# Editing a minibinder against an Aha1-like domain

The target is the Activator of Hsp90 ATPase homologue 1/2-like C-terminal domain-containing protein from Rhodobacterales.

Target sequence: MTIEHGNFSVSRTIAASPASVFRAFADEDLKRAWFLNPHLSASDYALDFRVGGGERGRFTMTEGPATGIHENATTYFDIKPDERIVYAYSMSWDGRVHSTSLATVELTSTEAGTRLDYTEAGVFFEGSDGAEMRQGGMEALIDALVATFK

Starting binder sequence: MSERLEELKEKLRERVKGIIVTPFGAAEYLIKKFFKENGVTDEDDRKALYEALTEIAKEEKEKYRRRYR

Predicted starting complex, target first:
């Protein structure tokens, strides 16, 4: 059994300015509104939004198929205000890292507001969710972001 | 009906074999896609399949933990 390498992209149009969309990633309180699933018993979340800074979230699931403690650990590598965010992150389950990814968020001004393009290049260890499930989860997460702008 | 439900549970088991089900919407994505692909519209069947997914995911979690002890 070997490591899966998988890439995917998710694109959405958001009826808000690039600056407003960018702030939803940069401001801890705003990011909590869409990044923390209301069904999660989230205990810890910290955001240090700067190059060399990071993001860490701990999400405890007490019921259902994803029961356990899930964590992300993120490091930011490039931030261009209102335009681009480049970062790497890992996902852990019950203290064991099962995947790592390079991710990009790109924001482009449009007549309707902003086009958001999320791209991920992922490395999924044996037993990880894999690229298909990860894409499905990221689409749902980005849809939650979009929903904050109505 | 019961025979069909057991067939669907077997399909679900194969779909998630060797996979960690994650909370970032992946579980909801997976099960909704499964319902759509298999024409599952009955709410009692959907509930039973979600419960099955939960039990199957716990089994896969235990296998994973033993492998990476």
């Amino acid at each position: 059994m070997t490591i899966e390498h998988g890439n995917f992209s998710v694109s959405r149009t958001i009826a808000a300015s690039p600056a407003s969309v960018f702030r939803a990633f940069a401001d801890e309180d705003l990011k909590r509104a869409w990044f923390l699933n209301p069904h999660l018993s989230a205990s810890d979340y910290a955001l240090d939004f700067r190059v060399g800074g990071g993001e860490r979230g701990r999400f405890t699931m007490t019921e259902g198929p994803a029961t356990g403690i899930h964590e992300n650990a993120t490091t930011y590598f490039d931030i261009k205000p209102d335009e681009r965010i480049v970062y790497a992150y890992s996902m852990s389950w019950d203290g064991r890292v099962h995947s790592t990814s390079l991710a990009t968020v790109e924001l482009t001004s449009t007549e309707a507001g902003t086009r958001l393009d999320y791209t991920e290049a992922g490395v999924f260890f044996e037993g990880s969710d894999g690229a298909e499930m990860r894409q499905g989860g990221m689409e749902a997460l980005i849809d939650a972001l979009v929903a904050t702008f109505k | 009906m019961s025979e069909r439900l057991e067939e669907l549970k077997e399909k679900l088991r194969e779909r998630v074999k060797g996979i960690i089900v994650t909370p970032f919407g992946a579980a909801e994505y997976l099960i909704k896609k499964f319902f759509k692909e298999n024409g599952v519209t009955d709410e009692d069947d959907r509930k039973a399949l979600y419960e099955a997914l939960t039990e199957i995911a716990k089994e896969e979690k235990e296998k994973y933990r033993r492998r990476y002890r």

All structures and effects described here come from computed predictions, and none has been measured.

## P23L, E28T and K61V

This variant is predicted to diminish binding sharply. Binder Pro23 normally sits against target Leu40, Met61, Ala66 and His70, while binder Lys61 hydrogen-bonds to the target's Thr67 backbone, leans on Trp93 and pairs with Asp94. Valine cannot make those polar bonds, and Glu28 has no stable contact to lose. The variant cannot be placed reliably, and no one edit can be blamed.

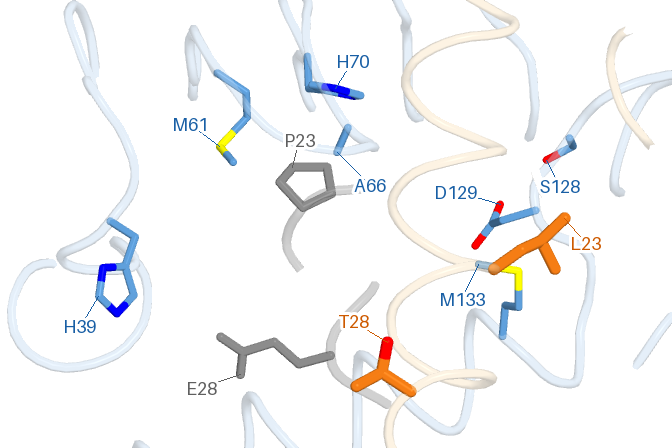
P23L and E28T are overlaid on the earlier pose near target Met61, Ala66 and His70, with old side chains gray, new ones orange and target residues blue. The close-ups each come from a single predicted structure, whose polar contacts are dashed; the text counts only contacts that most of the models share.

## V21A, F24Y and E28F

The modelled interface deteriorates. Binder Phe24 lies among target Phe35, Phe59 and Met91, whereas tyrosine moves to Asn37, His39 and Met61, perhaps because its hydroxyl suits that greasy site poorly. Binder residue 21 leaves target Pro65 for Trp93 and His98, bonding to the Gly127 and Asp129 backbones, and Phe28 finds no lasting partner. The loop appears to have shifted as a whole.

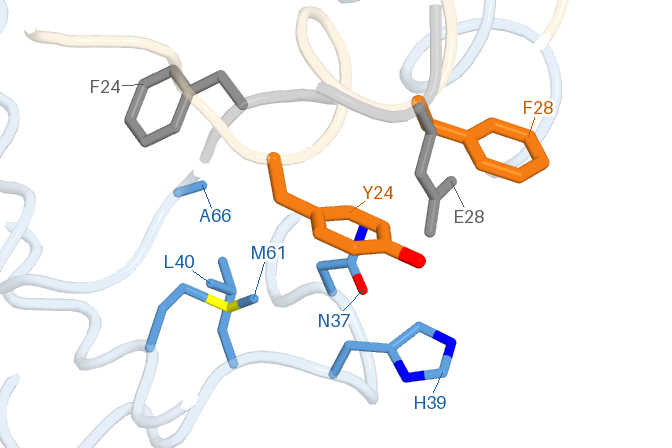
F24Y and E28F appear near target Asn37, His39 and Met61, with the old binder overlaid on the new pose.

## Y29L

Y29L comes out behind in the prediction. Leucine still touches target Gly136, as the binder's tyrosine does, and binder Phe24 even adds target Gly137 and Leu141. The contacts do not explain the loss, though a flat ring may cover an exposed glycine better.

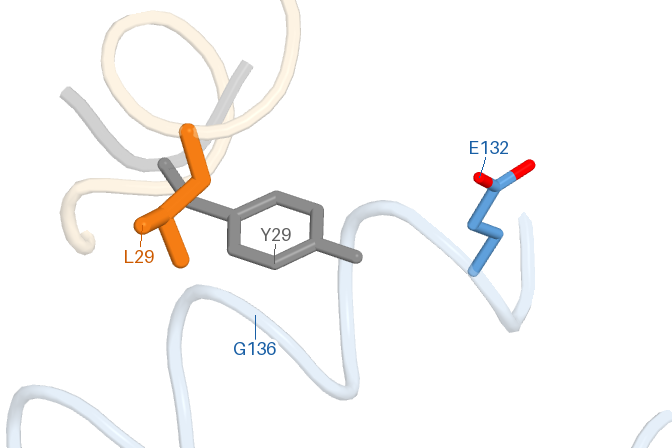
Y29L is shown beside target Glu132 and Gly136.

## Y64R

Arginine here is expected to hurt. Binder Tyr64 rests against target Trp93, Arg96 and Gly127, and without it no dependable pose emerges. The edit probably costs useful ring packing while bringing a positive charge close to Arg96.

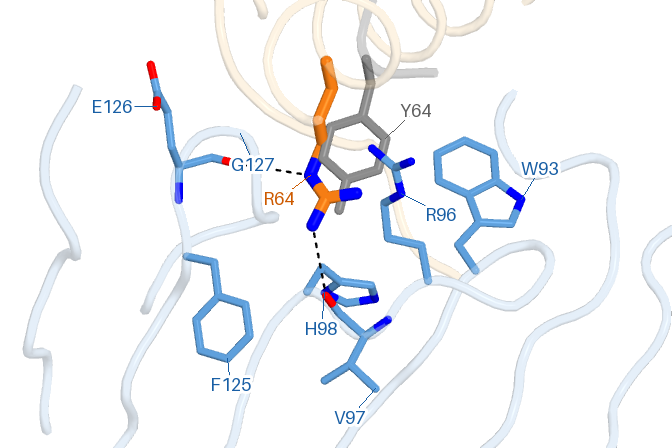
Y64R is shown with target Trp93, Arg96 and Gly127.

## K33R, K61A and Y64T

Together these edits are predicted to diminish binding. Arginine could in principle preserve binder Lys33's salt bridge to target Glu132, but the other edits shorten side chains that both touch target Trp93. The placement becomes uncertain, so their separate effects cannot be read.

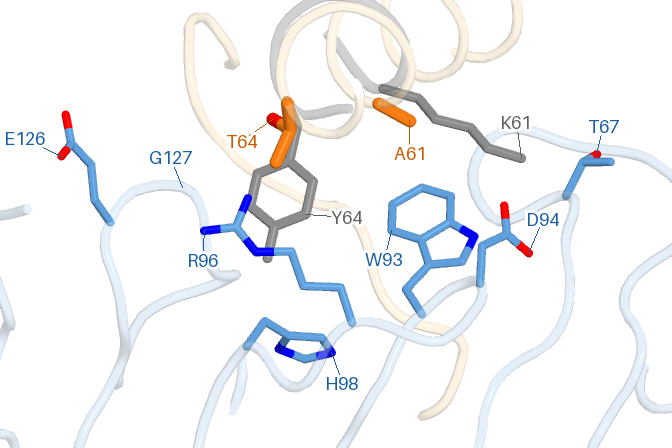
Y64T and K61A are drawn near target Thr67, Trp93, Asp94 and Arg96.

## I20S

With I20S, the modelled interface deteriorates. Binder Ile20 nestles against target Trp93, His98 and Gly127 and makes a backbone hydrogen bond with Gly127. Serine gives these up and only grazes Asp129 and Met133, while binder Tyr64 also loses target Trp93. The hydrophobic side chain seems to hold the loop where its backbone can pair with the target.

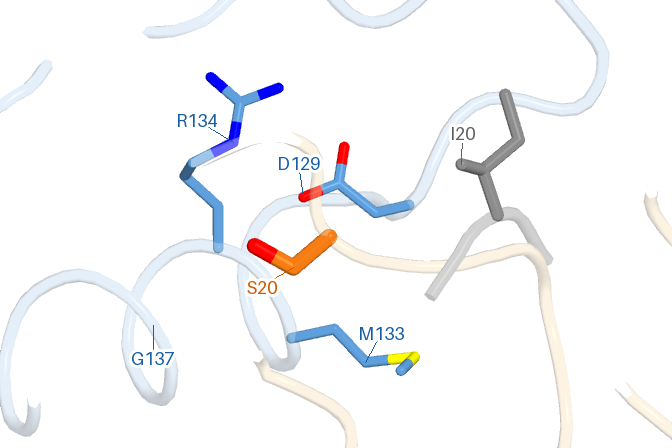
I20S appears near target Asp129 and Met133, with the old binder overlaid on the new pose.

## I20V, P23L and T54V

The variant falls far behind in the prediction and has no trustworthy pose. Valine shortens binder Ile20 at target Trp93, leucine replaces Pro23's loop-stiffening ring, and Thr54 loses its hydroxyl beside target Gly64 and Pro65. P23L is a suspect, being shared with an earlier large loss, but is not tested alone.

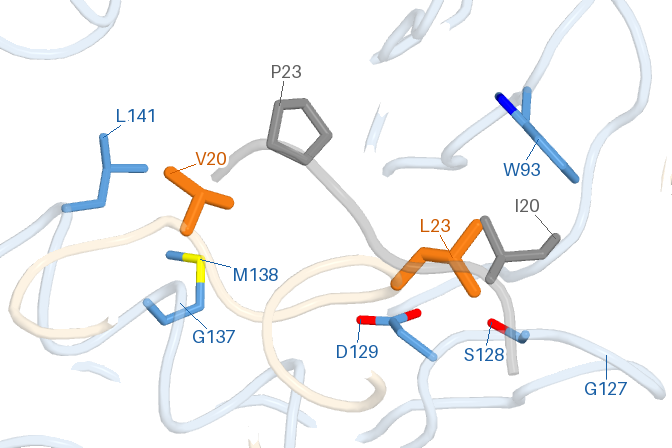
P23L and I20V are overlaid on the earlier pose near target Trp93, Gly127 and Asp129.

## A26Q, Y50I and A57V

This set is expected to hurt badly. Binder Ala26 touches target Met133, and binder Tyr50 and Ala57 both meet target Pro65. Alanines in contact often leave little spare room, so crowding is plausible, although the variant's position is too uncertain to confirm it.

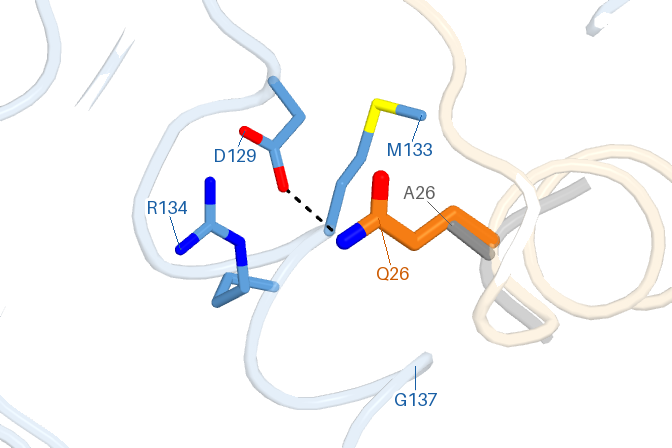
A26Q is shown near target Asp129, Met133 and Gly137.

## G18A, V21A and K61I

A steep drop in binding is predicted, with no reliable docking. Binder Gly18 only brushes target Gly127 and Ser128, but its flexibility may matter to the loop. Alanine trims binder Val21 where it meets target Pro65, and isoleucine removes Lys61's polar tip. Any of these could contribute.

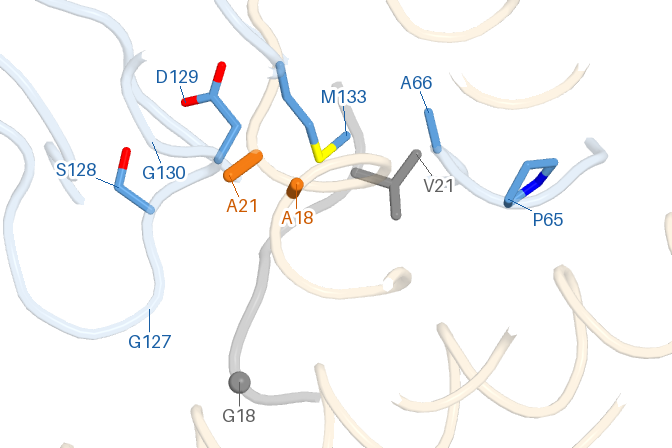
V21A and G18A are overlaid on the earlier pose near target Pro65, Gly127 and Ser128.

## Y29R

Y29R is predicted to diminish binding. Arginine keeps the contact with target Gly136, but binder Ile19, Pro23 and Phe24 lose target Met133, Ala66 and Phe35, respectively, despite gains elsewhere. As with leucine, merely reaching Gly136 seems not to replace what tyrosine offers.

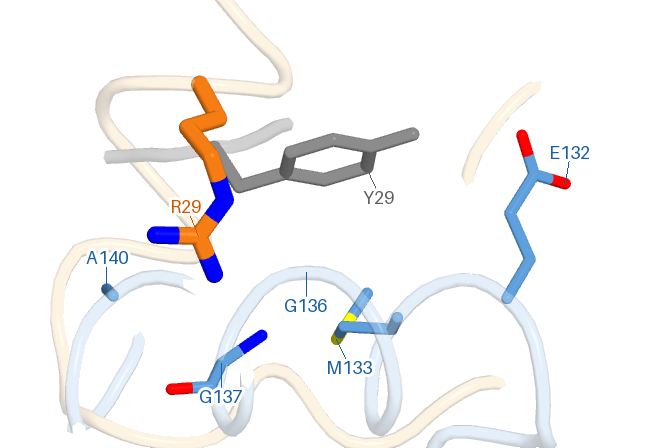
Y29R is drawn with target Glu132, Gly136 and Ala140.

## K61F

The modelled interface deteriorates severely, leaving no credible pose. Phenylalanine might stack on target Trp93, but it cannot reproduce the binder lysine's bonds to Thr67 and Asp94. This lone edit suggests that the site needs a polar tip, which fits the earlier variants carrying valine, alanine or isoleucine.

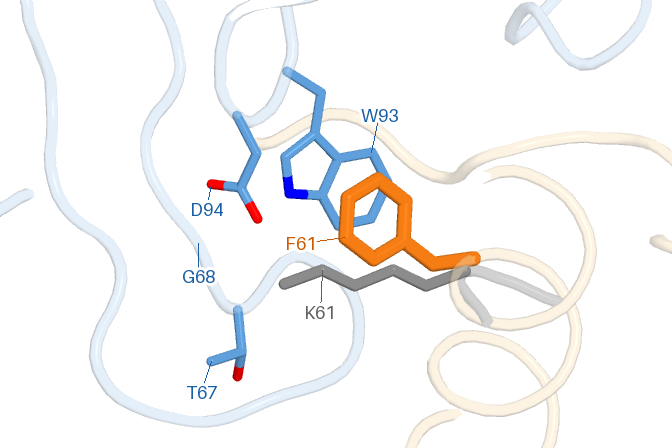
K61F is shown among target Thr67, Trp93 and Asp94.

## Y64P, R67E and R69E

These edits come out behind in the prediction. Proline removes binder Tyr64's aromatic ring and is likely to disturb its helix. Glutamate turns binder Arg67's salt bridge with target Glu126 into a potential repulsion, while Arg69 has only a glancing contact with target Arg96 to lose. The resulting pose is too doubtful to separate these effects.

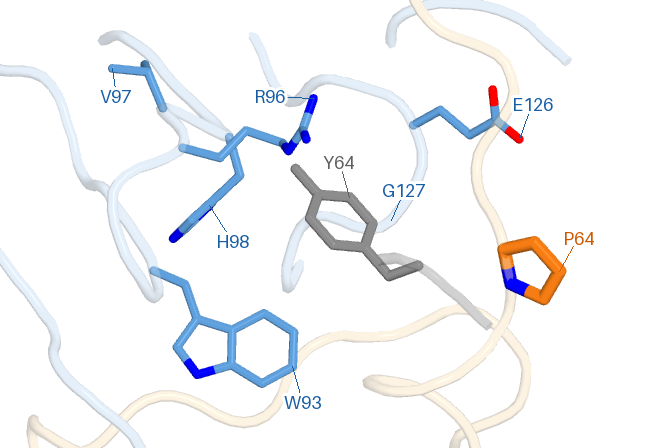
Y64P is overlaid on the earlier pose near target Trp93, Arg96 and Glu126.

## P23V, Y29H and Y50N

This variant is expected to hurt. Binder Val23 retains target Met61 and His70 but lacks proline's contacts with Leu40 and Ala66. Binder His29 stays on target Gly136, Asn50 lets go of target Pro65, and Phe24 loses target Phe35. Thinner packing may be responsible, though no edit is isolated.

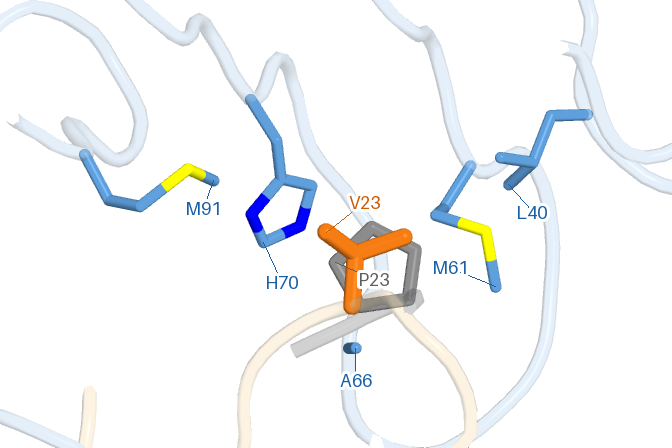
P23V is shown with target Leu40, Met61, Ala66 and His70.

## K47A

K47A is predicted to boost binding and becomes the current lead, replacing the starting design. Neither lysine nor alanine at this position in the binder's third helix makes lasting contact with the target. Elsewhere, binder Phe24 gains target Leu141, Ala27 gains target Pro65, and Lys61 moves its hydrogen bond from the target's Thr67 backbone to that of Pro65. The benefit is presumably indirect, perhaps through alanine's preference for helices.

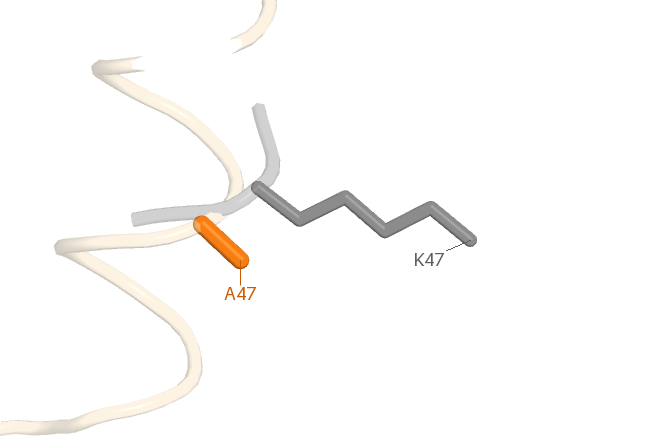
K47A is shown, with no target residue close enough to draw.

## I20S, G25W and K58L

Against the current lead, this variant comes out far behind in the prediction and cannot be positioned with confidence. I20S, already unfavorable alone, removes the binder isoleucine from target Trp93 and Gly127. Tryptophan adds great bulk where binder Gly25 skims target Gly137 and Ala140, and leucine replaces Lys58 against target Thr67. Either could add to the damage.

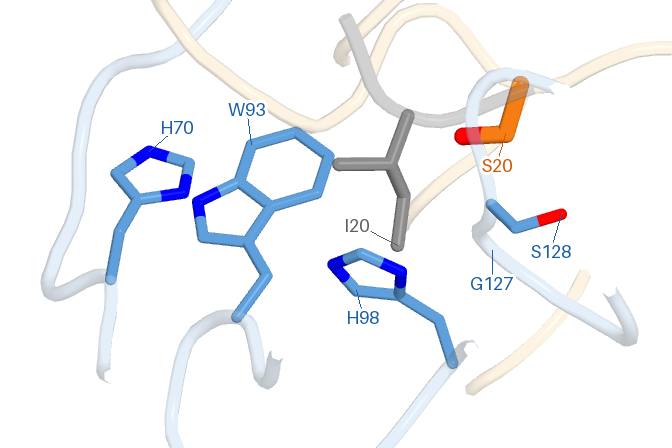
I20S is drawn near target Trp93, His98 and Gly127.

## I20K

Lysine at binder position 20 is expected to hurt greatly, and no convincing pose remains. It would put a charge where isoleucine sits snugly against target Trp93 and Gly127. Taken with serine, this argues for a hydrophobic side chain here.

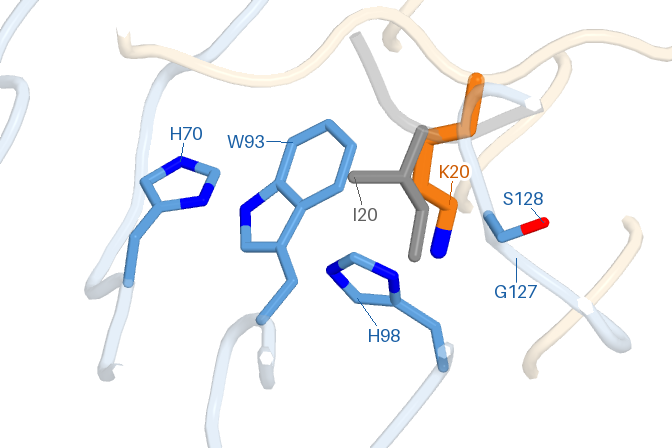
I20K is shown near target His70, Trp93 and Gly127.

## E3K, Y50E and K61Q

The modelled interface improves, and this variant, which retains K47A, becomes the current lead. Binder residue 3 stays clear of the target, and Glu50 gives up tyrosine's contact with target Pro65. Binder Gln61 keeps target Trp93 and hydrogen-bonds to the Thr67 backbone instead of Pro65, while binder Tyr68 gains target Glu126. Position 61 thus seems to need a hydrogen-bond donor more than a charge, although the gain cannot be assigned to one edit.

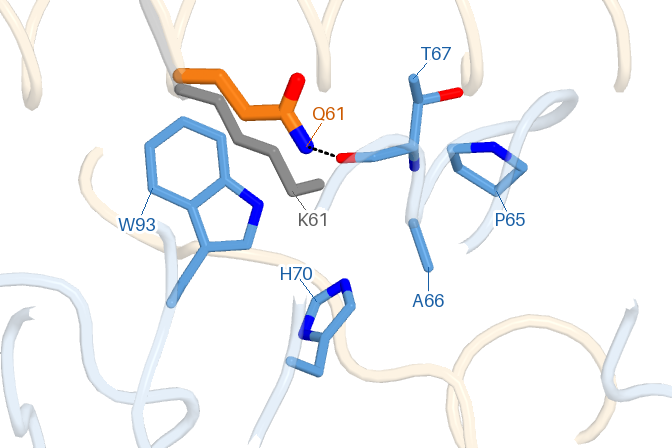
K61Q is shown with target Pro65, Thr67 and Trp93.

## R15E, L30F and T54I

This combination is predicted to diminish binding and is not carried forward. Binder Glu15 loses arginine's salt bridge to target Glu132, and binder Glu37 now lies close to that same negative charge. Binder Phe30 still meets target Met133, and Ile54 still meets target Gly64 and Pro65. Electrostatics is the likeliest explanation, but the larger side chains may contribute.

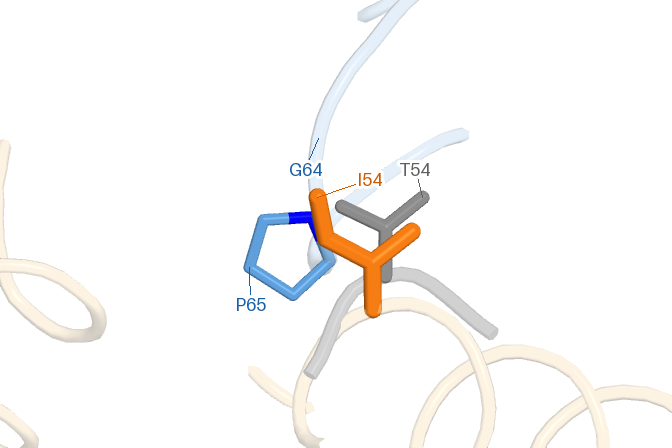
T54I is shown beside target Gly64 and Pro65.

## The best design overall

The best design carries E3K, K47A, Y50E and K61Q. It comes out far ahead of the start in the prediction, with a confidently modelled interface.

Final binder sequence: MSKRLEELKEKLRERVKGIIVTPFGAAEYLIKKFFKENGVTDEDDRAALEEALTEIAKEEQEKYRRRYR

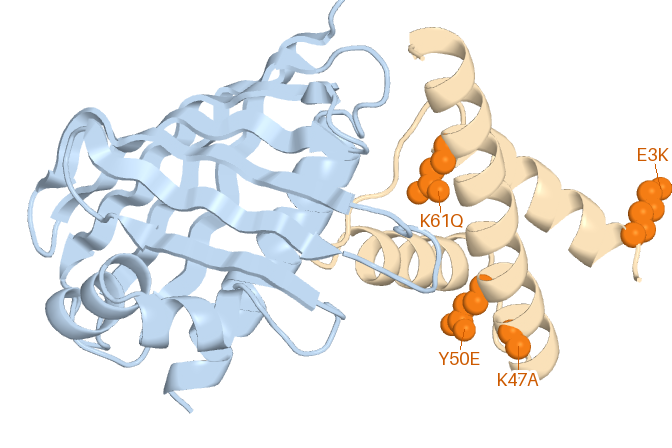
The whole final complex shows the target in pale blue, the binder in pale orange and side chains that differ from the start as orange spheres.

## What this target wants from a binder

The predictions favor a largely hydrophobic binder loop. Ile20 lies on target Trp93 and pairs its backbone with Gly127, Pro23 meets target Met61 and His70, and Phe24 sits among target Phe35, Phe59 and Leu141. Around this core, binder Ile19, Ala26 and Leu30 cover target Met133, while binder Val21, Ala27, Leu53, Thr54 and Ala57 surround target Pro65.

They also favor tyrosine at binder position 29, over target Gly136, and at 64, against target Trp93 and Arg96. Binder position 61 does best with a long hydrogen-bond donor, glutamine or lysine, that reaches the target backbone. Positive charges complete the modelled rim, with binder Arg15 and Lys33 pairing with target Glu132, and binder Arg65 with target Asp94.

The clearest things to avoid, judging from single edits, are serine or lysine at binder position 20, phenylalanine at 61, arginine at 64, and leucine or arginine at 29. Combined edits caution more weakly against replacing Pro23 or Phe24, enlarging the contacting alanines, or placing acids near target Glu126 and Glu132. Both predicted gains include edits at positions with no direct contact, so the binder beyond the interface also deserves attention.